# Fitting a helical minibinder to a virion structural protein

How do you grip a surface where greasy side chains sit among amides, charges and exposed backbone? Covering the greasy parts is favorable, but each polar group buried along the way loses its water and needs a new partner. That is the problem posed by this site on a virion structural protein from Caudoviricetes, the tailed phages.

The target sequence, which may be one domain of the protein: MAQTLQEKFIDLINTKNPGLNLTLADVTFGDPAPYTPSTEGDARNTVLTLTAKPESPGFRGSKEYHFTRFNLTHPNGEDAYSWAVTDVHEPWQDDAYALQQFNMNLPNDKPTLDDVTITRWTVPEEPNNLYVKIKLHDTLLKWWGSFVIQVEDVGKQQLMFATGELDGFN

The starting minibinder, 78 residues long: SPPSRERRRQIQRIFRENQEFIRQFEEALEAGDRERMEEVLDELEEWIDDVVEVRGFPEVEDFLRQVLFFMLLDAANQ

Predicted complex (target, then binder):
Amino acid sequence: MAQTLQEKFIDLINTKNPGLNLTLADVTFGDPAPYTPSTEGDARNTVLTLTAKPESPGFRGSKEYHFTRFNLTHPNGEDAYSWAVTDVHEPWQDDAYALQQFNMNLPNDKPTLDDVTITRWTVPEEPNNLYVKIKLHDTLLKWWGSFVIQVEDVGKQQLMFATGELDGFN
Amino acid sequence: SPPSRERRRQIQRIFRENQEFIRQFEEALEAGDRERMEEVLDELEEWIDDVVEVRGFPEVEDFLRQVLFFMLLDAANQ
Repeated sequence: MAQTLQEKFIDLINTKNPGLNLTLADVTFGDPAPYTPSTEGDARNTVLTLTAKPESPGFRGSKEYHFTRFNLTHPNGEDAYSWAVTDVHEPWQDDAYALQQFNMNLPNDKPTLDDVTITRWTVPEEPNNLYVKIKLHDTLLKWWGSFVIQVEDVGKQQLMFATGELDGFN
Repeated sequence: SPPSRERRRQIQRIFRENQEFIRQFEEALEAGDRERMEEVLDELEEWIDDVVEVRGFPEVEDFLRQVLFFMLLDAANQ
């Protein structure tokens, strides 16, 4: 059984605090939120509060933790990044297929179908394009934002553009 | 304004190259091959600089540097 992101988060805390021996059972996780560090060049872009449970035998109170999430949101609040592919549209109607293709662009610990909401649209002025948006849920501890994939189906070649002027048989 | 069809195709190629760096790193990580992991990370960093500064695709910089950042964290946790 793979470790959950919350379990990995606890491991990160314990690694930075040798001897603390915090466990997942000791705490309640708040919701992650954007964070702007005061130090220039600091990559920590997320804040999360952990609060000790009343029944924890060794811990009390709460603490803010600062860390880095993979940010897929463009700074202006629009779709942050896009990837265009040349492909037929049919397999891209399957959420698992779309996520698998997107996940090839991310390092390990990739999101699952439960982590994402996938939506699609077309544009009348772009008849060969299917747009697929993968939105990562806001509560995730490793990523946030959304990513748009433009699937362009270039179709078949039209015979009318081929030459019909043949030389004849020998 | 949306990028041209040609610029989109070049971005598609960049992401395929990114996928190959990820694949090579993940193979090295699974094998425990630290020398290979470091080689891939160095090549990726140089490639990102080339994509942004030489090939002229600054719009993908933040994404690619985040890939590098998380791969560096994975290597440090070995």

All structures and binding outcomes here are computed predictions, with no experimental measurements behind them.

The binder's helix 1 runs from the target strand around Trp83 toward target Asn105, while helix 3 meets the target loops around Phe70 and Pro107. Both chains have a Phe70, so watch which is meant. Each variant is built on and compared with the working design, the best one so far.

## Along the two contact helices

Does F70Y+M71D damage the interface?

Prediction: Yes, binding likely suffers badly. Binder Phe70 rests on target Thr68, Arg69 and Phe70, whereas tyrosine finds no lasting contact. Binder Asp71 keeps methionine's contact with target Pro107 and forms a salt bridge to Lys142, but lies near the negative Asp109. Lost packing, repulsion or both could be responsible.

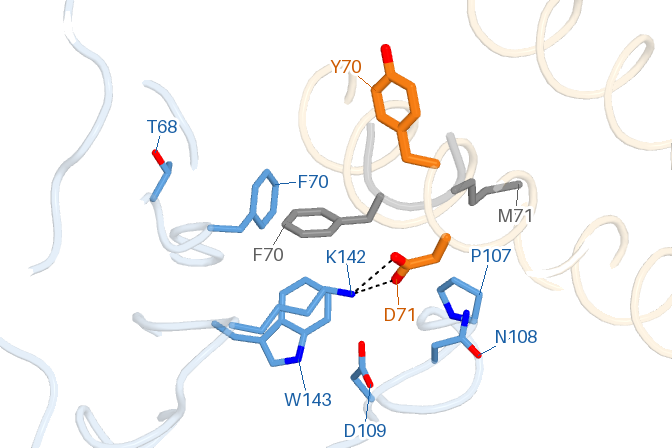
F70Y+M71D near target Thr68, Phe70, Pro107, Asp109 and Lys142, with old side chains gray, new ones orange and target residues blue. The close-ups each come from a single predicted structure, whose polar contacts are dashed; some don't hold up in repeat predictions, and the text doesn't count them.

Is Q12T+Q66T predicted to strengthen or weaken binding?

Prediction: It should weaken it greatly. Binder Thr12 trades glutamine's packing on target Ala84 and Val85 for a hydrogen bond to the Ala84 backbone. Binder Thr66 still meets target Phe70 but loses both packing and a backbone hydrogen bond at Asn71. Threonine may be too short at either position.

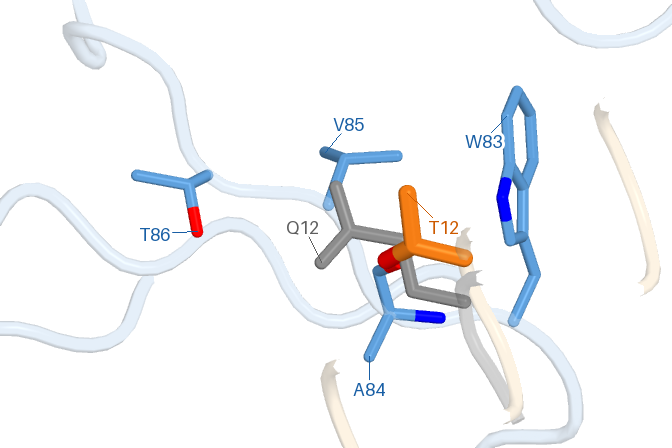
Q12T beside target Trp83, Ala84, Val85 and Thr86.

Is Q66H likely to strengthen binding?

Prediction: No, it is probably neutral. Like glutamine, histidine lies against target Phe70 and Asn71 and hydrogen-bonds to the Asn71 backbone. Its polar ring appears to stand in for the amide, but the working design keeps Gln66.

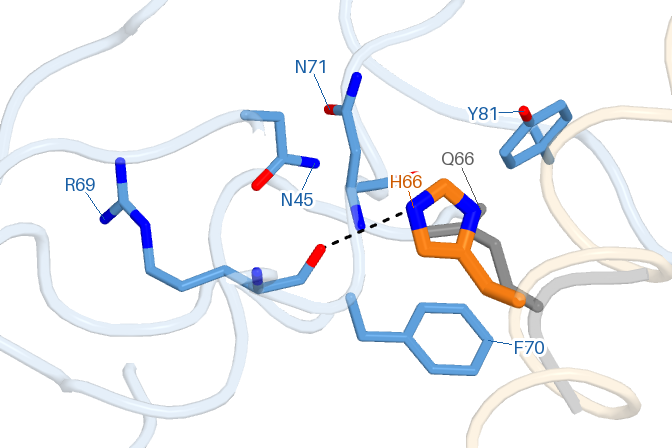
Q66H with target Arg69, Phe70 and Asn71.

Is I22Y+F69W a stronger binder than the working design?

Prediction: No, it is expected to be much weaker. Binder Ile22 sits against target Asn105 and Leu106; tyrosine shifts to Leu106 and Pro107 and bonds to the Leu106 backbone. Binder Trp69 keeps target Thr68 but loses Ala43. The added bulk may fit poorly, though neither mutation can be singled out.

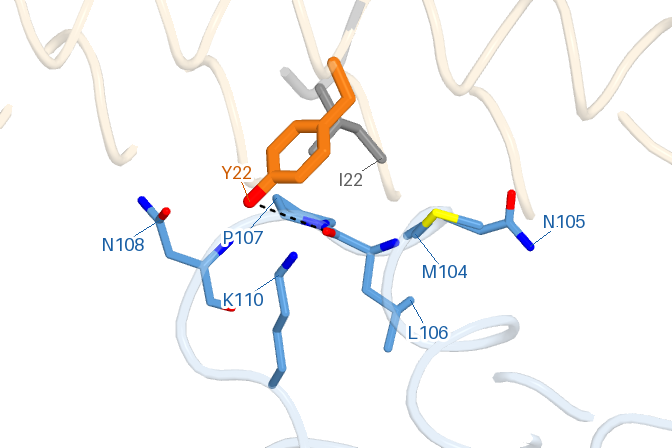
I22Y beside target Asn105, Leu106 and Pro107.

Is the F69Q variant a stronger binder?

Prediction: No, it should bind about as well. Phenylalanine leans on target Ala43 and Thr68, which glutamine only grazes, so that packing seems to contribute little. The starting sequence remains the working design.

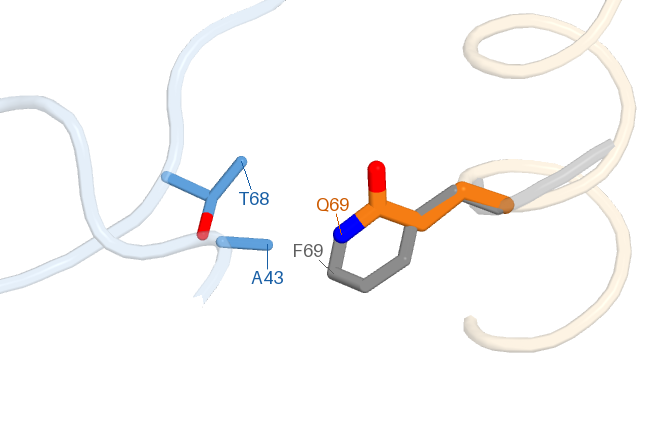
F69Q with target Ala43 and Thr68.

Does N18L harm the interface?

Prediction: No, it likely benefits binding. Asparagine's hydrogen bond to the backbone of target Asn105 gives way to a light touch from leucine, and binder Gln12 and Gln19 lose some packing. These contacts do not explain the gain, although leucine's greater preference for helices might. N18L joins the working design.

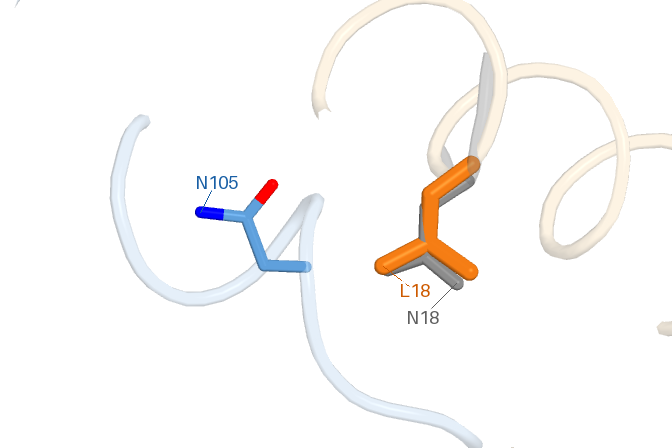
N18L next to target Asn105.

## The flanks of helix 1 and the loop around target Phe70

Should Q24L strengthen or weaken binding?

Prediction: Neither; computed binding stays about the same. Neither glutamine nor leucine holds a target contact from this helix 1 position, so the extra hydrophobic surface apparently goes unused.

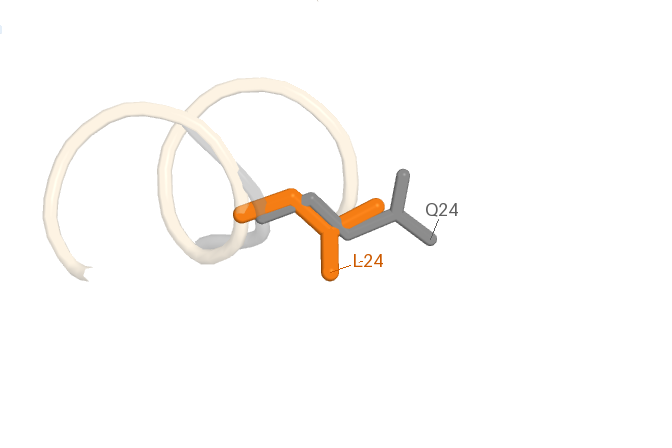
Q24L, with no target residue close enough to draw.

Is R9K likely to improve binding?

Prediction: No, it probably makes little difference. The mutation preserves a positive charge on helix 1, and neither side chain steadily engages the target.

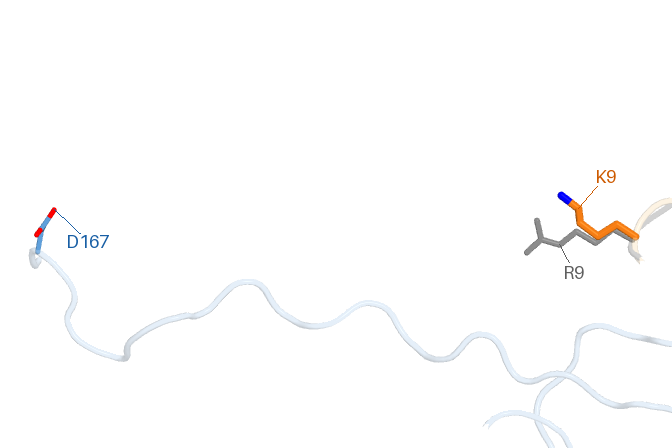
R9K with target Asp167.

Does Q66M bind more strongly than the working design?

Prediction: No, modelled binding is weaker. Methionine retains glutamine's contact with target Phe70 but gives up Asn71, including the backbone hydrogen bond. Since histidine keeps both and is tolerated, the position seems to need a polar group as well as reach.

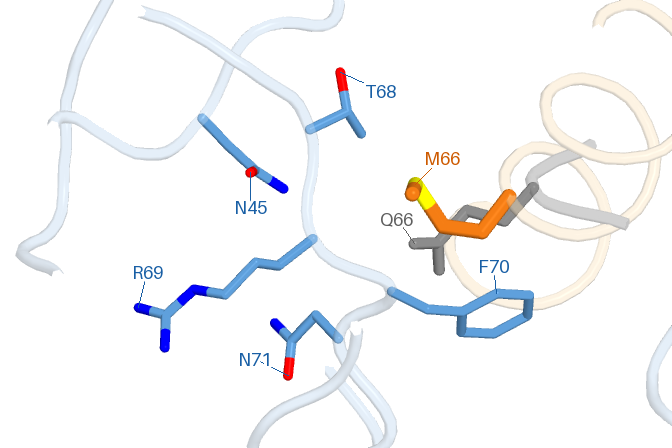
Q66M beside target Arg69, Phe70 and Asn71.

Is the F70L variant a stronger binder?

Prediction: No, it is expected to be far weaker. Leucine touches target Phe70 and Pro107 but leaves Thr68 and Arg69, and binder Val67 loses target Pro107. Hydrophobicity alone seems insufficient: a broad, flat ring may cover this loop in a way that a branched side chain cannot.

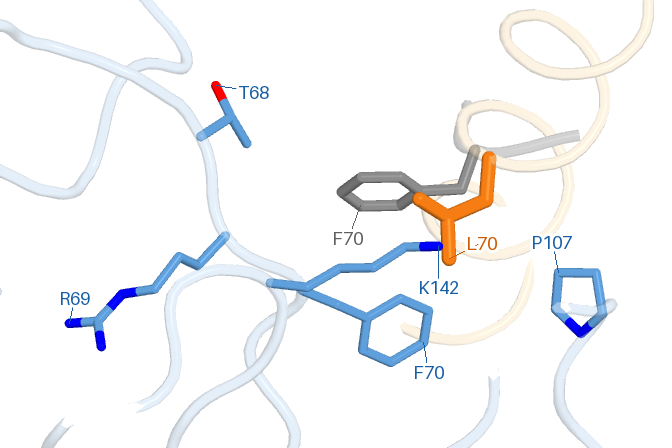
F70L among target Thr68, Arg69, Phe70, Pro107 and Lys142.

Would R13E damage the interface?

Prediction: No, binding likely holds. Neither arginine nor glutamate has a persistent target partner here, which may be why reversing this charge on helix 1 matters so little.

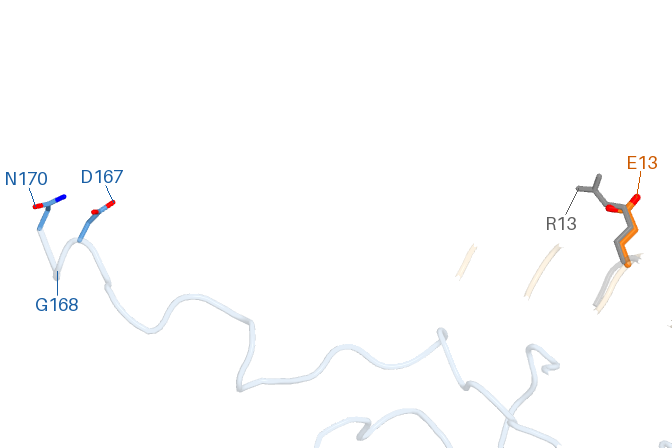
R13E with target Asp167, Gly168 and Asn170.

Is Q66S+D74Q predicted to strengthen or weaken binding?

Prediction: It should weaken it sharply. Binder Ser66 keeps target Phe70 but loses Asn71, as threonine and methionine do. Binder position 74 stays marginal, brushing target Asn108 before and both Pro107 and Asn108 afterward. The lost Asn71 backbone bond is a plausible contributor, but the two mutations are not tested separately.

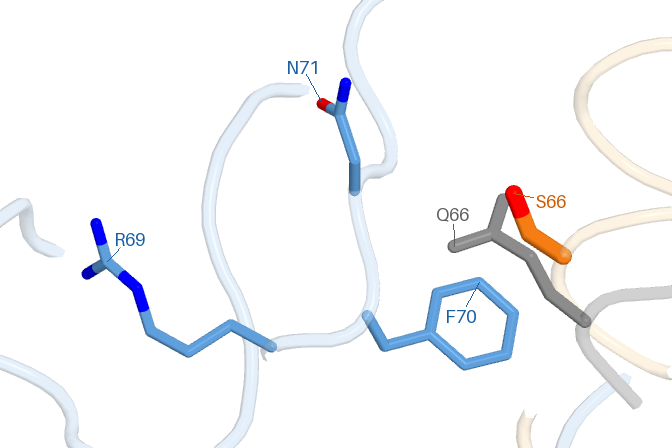
Q66S near target Arg69, Phe70 and Asn71.

Is R5E likely to strengthen binding?

Prediction: No, it is probably neutral. Binder Arg5 forms a salt bridge with target Glu152 in the starting model but hardly reaches it in the working design. Glutamate puts like charges close together, perhaps tolerably because water screens them.

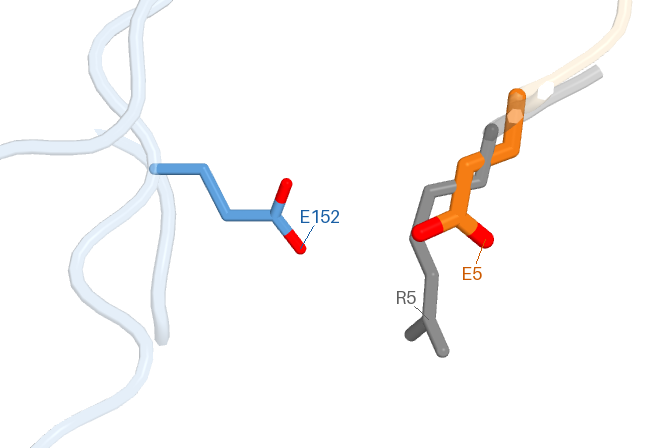
R5E near target Glu152.

Is F70K a stronger binder than the working design?

Prediction: No, it is likely weaker. Lysine leaves target Thr68 and Arg69, forming a salt bridge with Asp109, a hydrogen bond to the Asn108 backbone, and contacts with Pro107, Lys142 and Trp143. Meanwhile, binder Phe63 and Gln66 lose target Phe70, and Gln66 loses its bond to target Asn71. The new interactions apparently cannot repay that disruption.

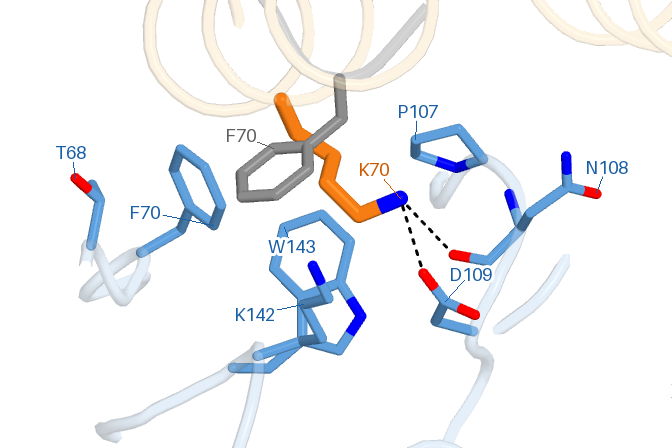
F70K among target Thr68, Phe70, Asn108, Asp109 and Lys142.

## Around target Trp83 and the neighboring loops

Is the F15N variant a stronger binder?

Prediction: No, it should be weaker. Binder Phe15 nestles against target Trp83, Asn105 and Phe147. Asparagine keeps Trp83 and hydrogen-bonds to Asn105, but no longer reaches Phe147. A small amide seems a poor substitute for a ring in this aromatic patch.

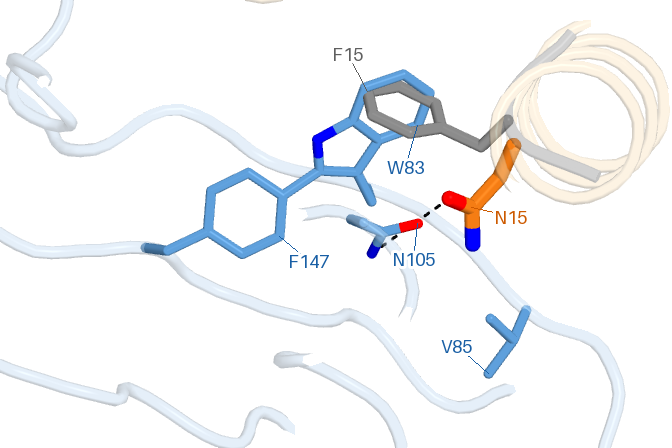
F15N with target Trp83, Val85, Asn105 and Phe147.

Does E59M+M71E hurt the interface?

Prediction: Yes, binding likely suffers severely. Binder Met59 settles against target His74 and Pro75, where glutamate only skims His74 and Tyr81. Binder Glu71 keeps target Pro107, bonds to Asn108 and pairs with Lys142, but approaches Asp109. Binder Phe69 and Phe70 also lose packing. The echo of M71D suggests that an acid is unwelcome here, though both cases include a second mutation.

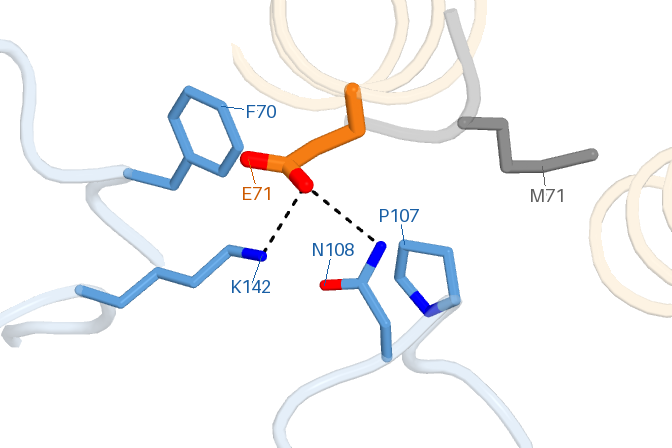
M71E beside target Phe70, Pro107, Asn108 and Lys142.

Should V60L+L73E strengthen or weaken binding?

Prediction: It is expected to strengthen it. Binder Leu60 just reaches target Ser82, where valine has no steady contact, and binder position 73 has no lasting target partner before or after. Farther off, binder Arg8 gains hydrogen bonds to target Thr86 and the Val85 backbone, plus packing on Glu152. The helices may sit a little differently, but the contacts cannot say which mutation helps. Both join the working design.

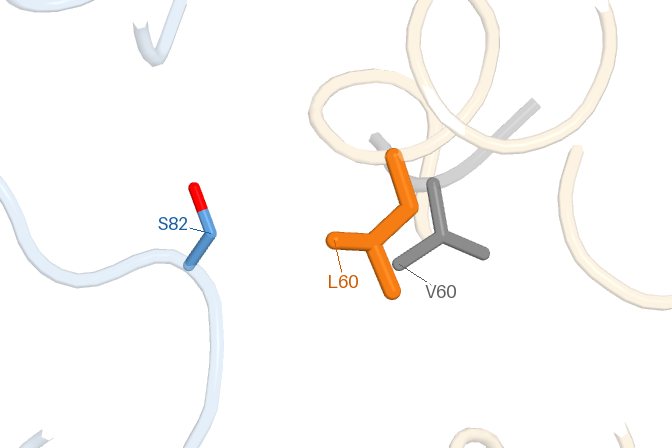
V60L near target Ser82.

Is Q19Y likely to strengthen binding?

Prediction: No, it probably weakens it a great deal. Tyrosine preserves glutamine's contact with target Met104 but loses the hydrogen bond to Asn105. Binder Arg8 also loses its newly gained contacts, suggesting that the bulky ring disturbs how helix 1 lies on the target.

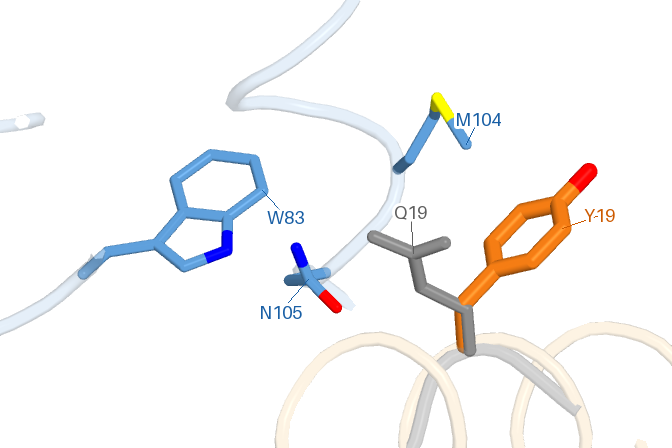
Q19Y with target Trp83, Met104 and Asn105.

## The whole interface

The best design carries N18L+V60L+L73E. It is predicted to bind far better than the start, and its interface is modelled with confidence.

Its sequence: SPPSRERRRQIQRIFRELQEFIRQFEEALEAGDRERMEEVLDELEEWIDDVVEVRGFPELEDFLRQVLFFMLEDAANQ

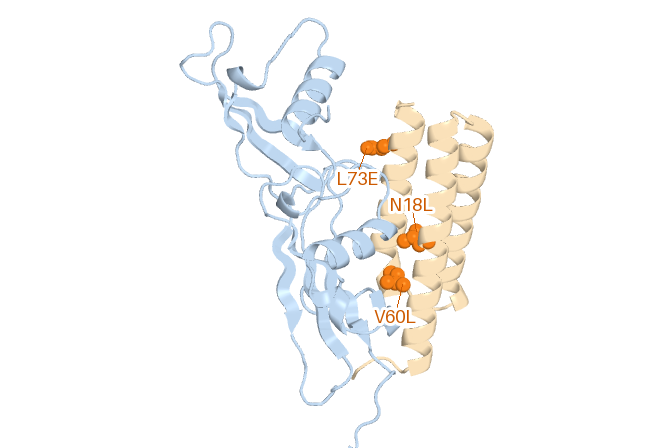
The final complex, with the target pale blue, the binder pale orange and the side chains changed by N18L+V60L+L73E as orange spheres.

The predictions favor phenylalanine at two binder positions: 15, against target Trp83 and Phe147, and 70, across target Thr68, Arg69 and Phe70. They also favor polar side chains that reach a partner, with glutamine at binder position 19 for target Asn105, and glutamine or histidine at 66 for the backbone of target Asn71. Binder Arg8, Phe63 and Val67 support the modelled interface, although no variant tests them.

The predicted gains come from the margins, with leucine at binder position 18 and the pairing of Leu60 with Glu73. The computed results argue against replacing either key phenylalanine, shortening binder residue 66 or removing its polar group, and putting a bulky ring at 19. More tentatively, they discourage an acid at binder position 71, near target Asp109. On this surface, they favor keeping the central packing and hydrogen bonds over trading them for a new salt bridge.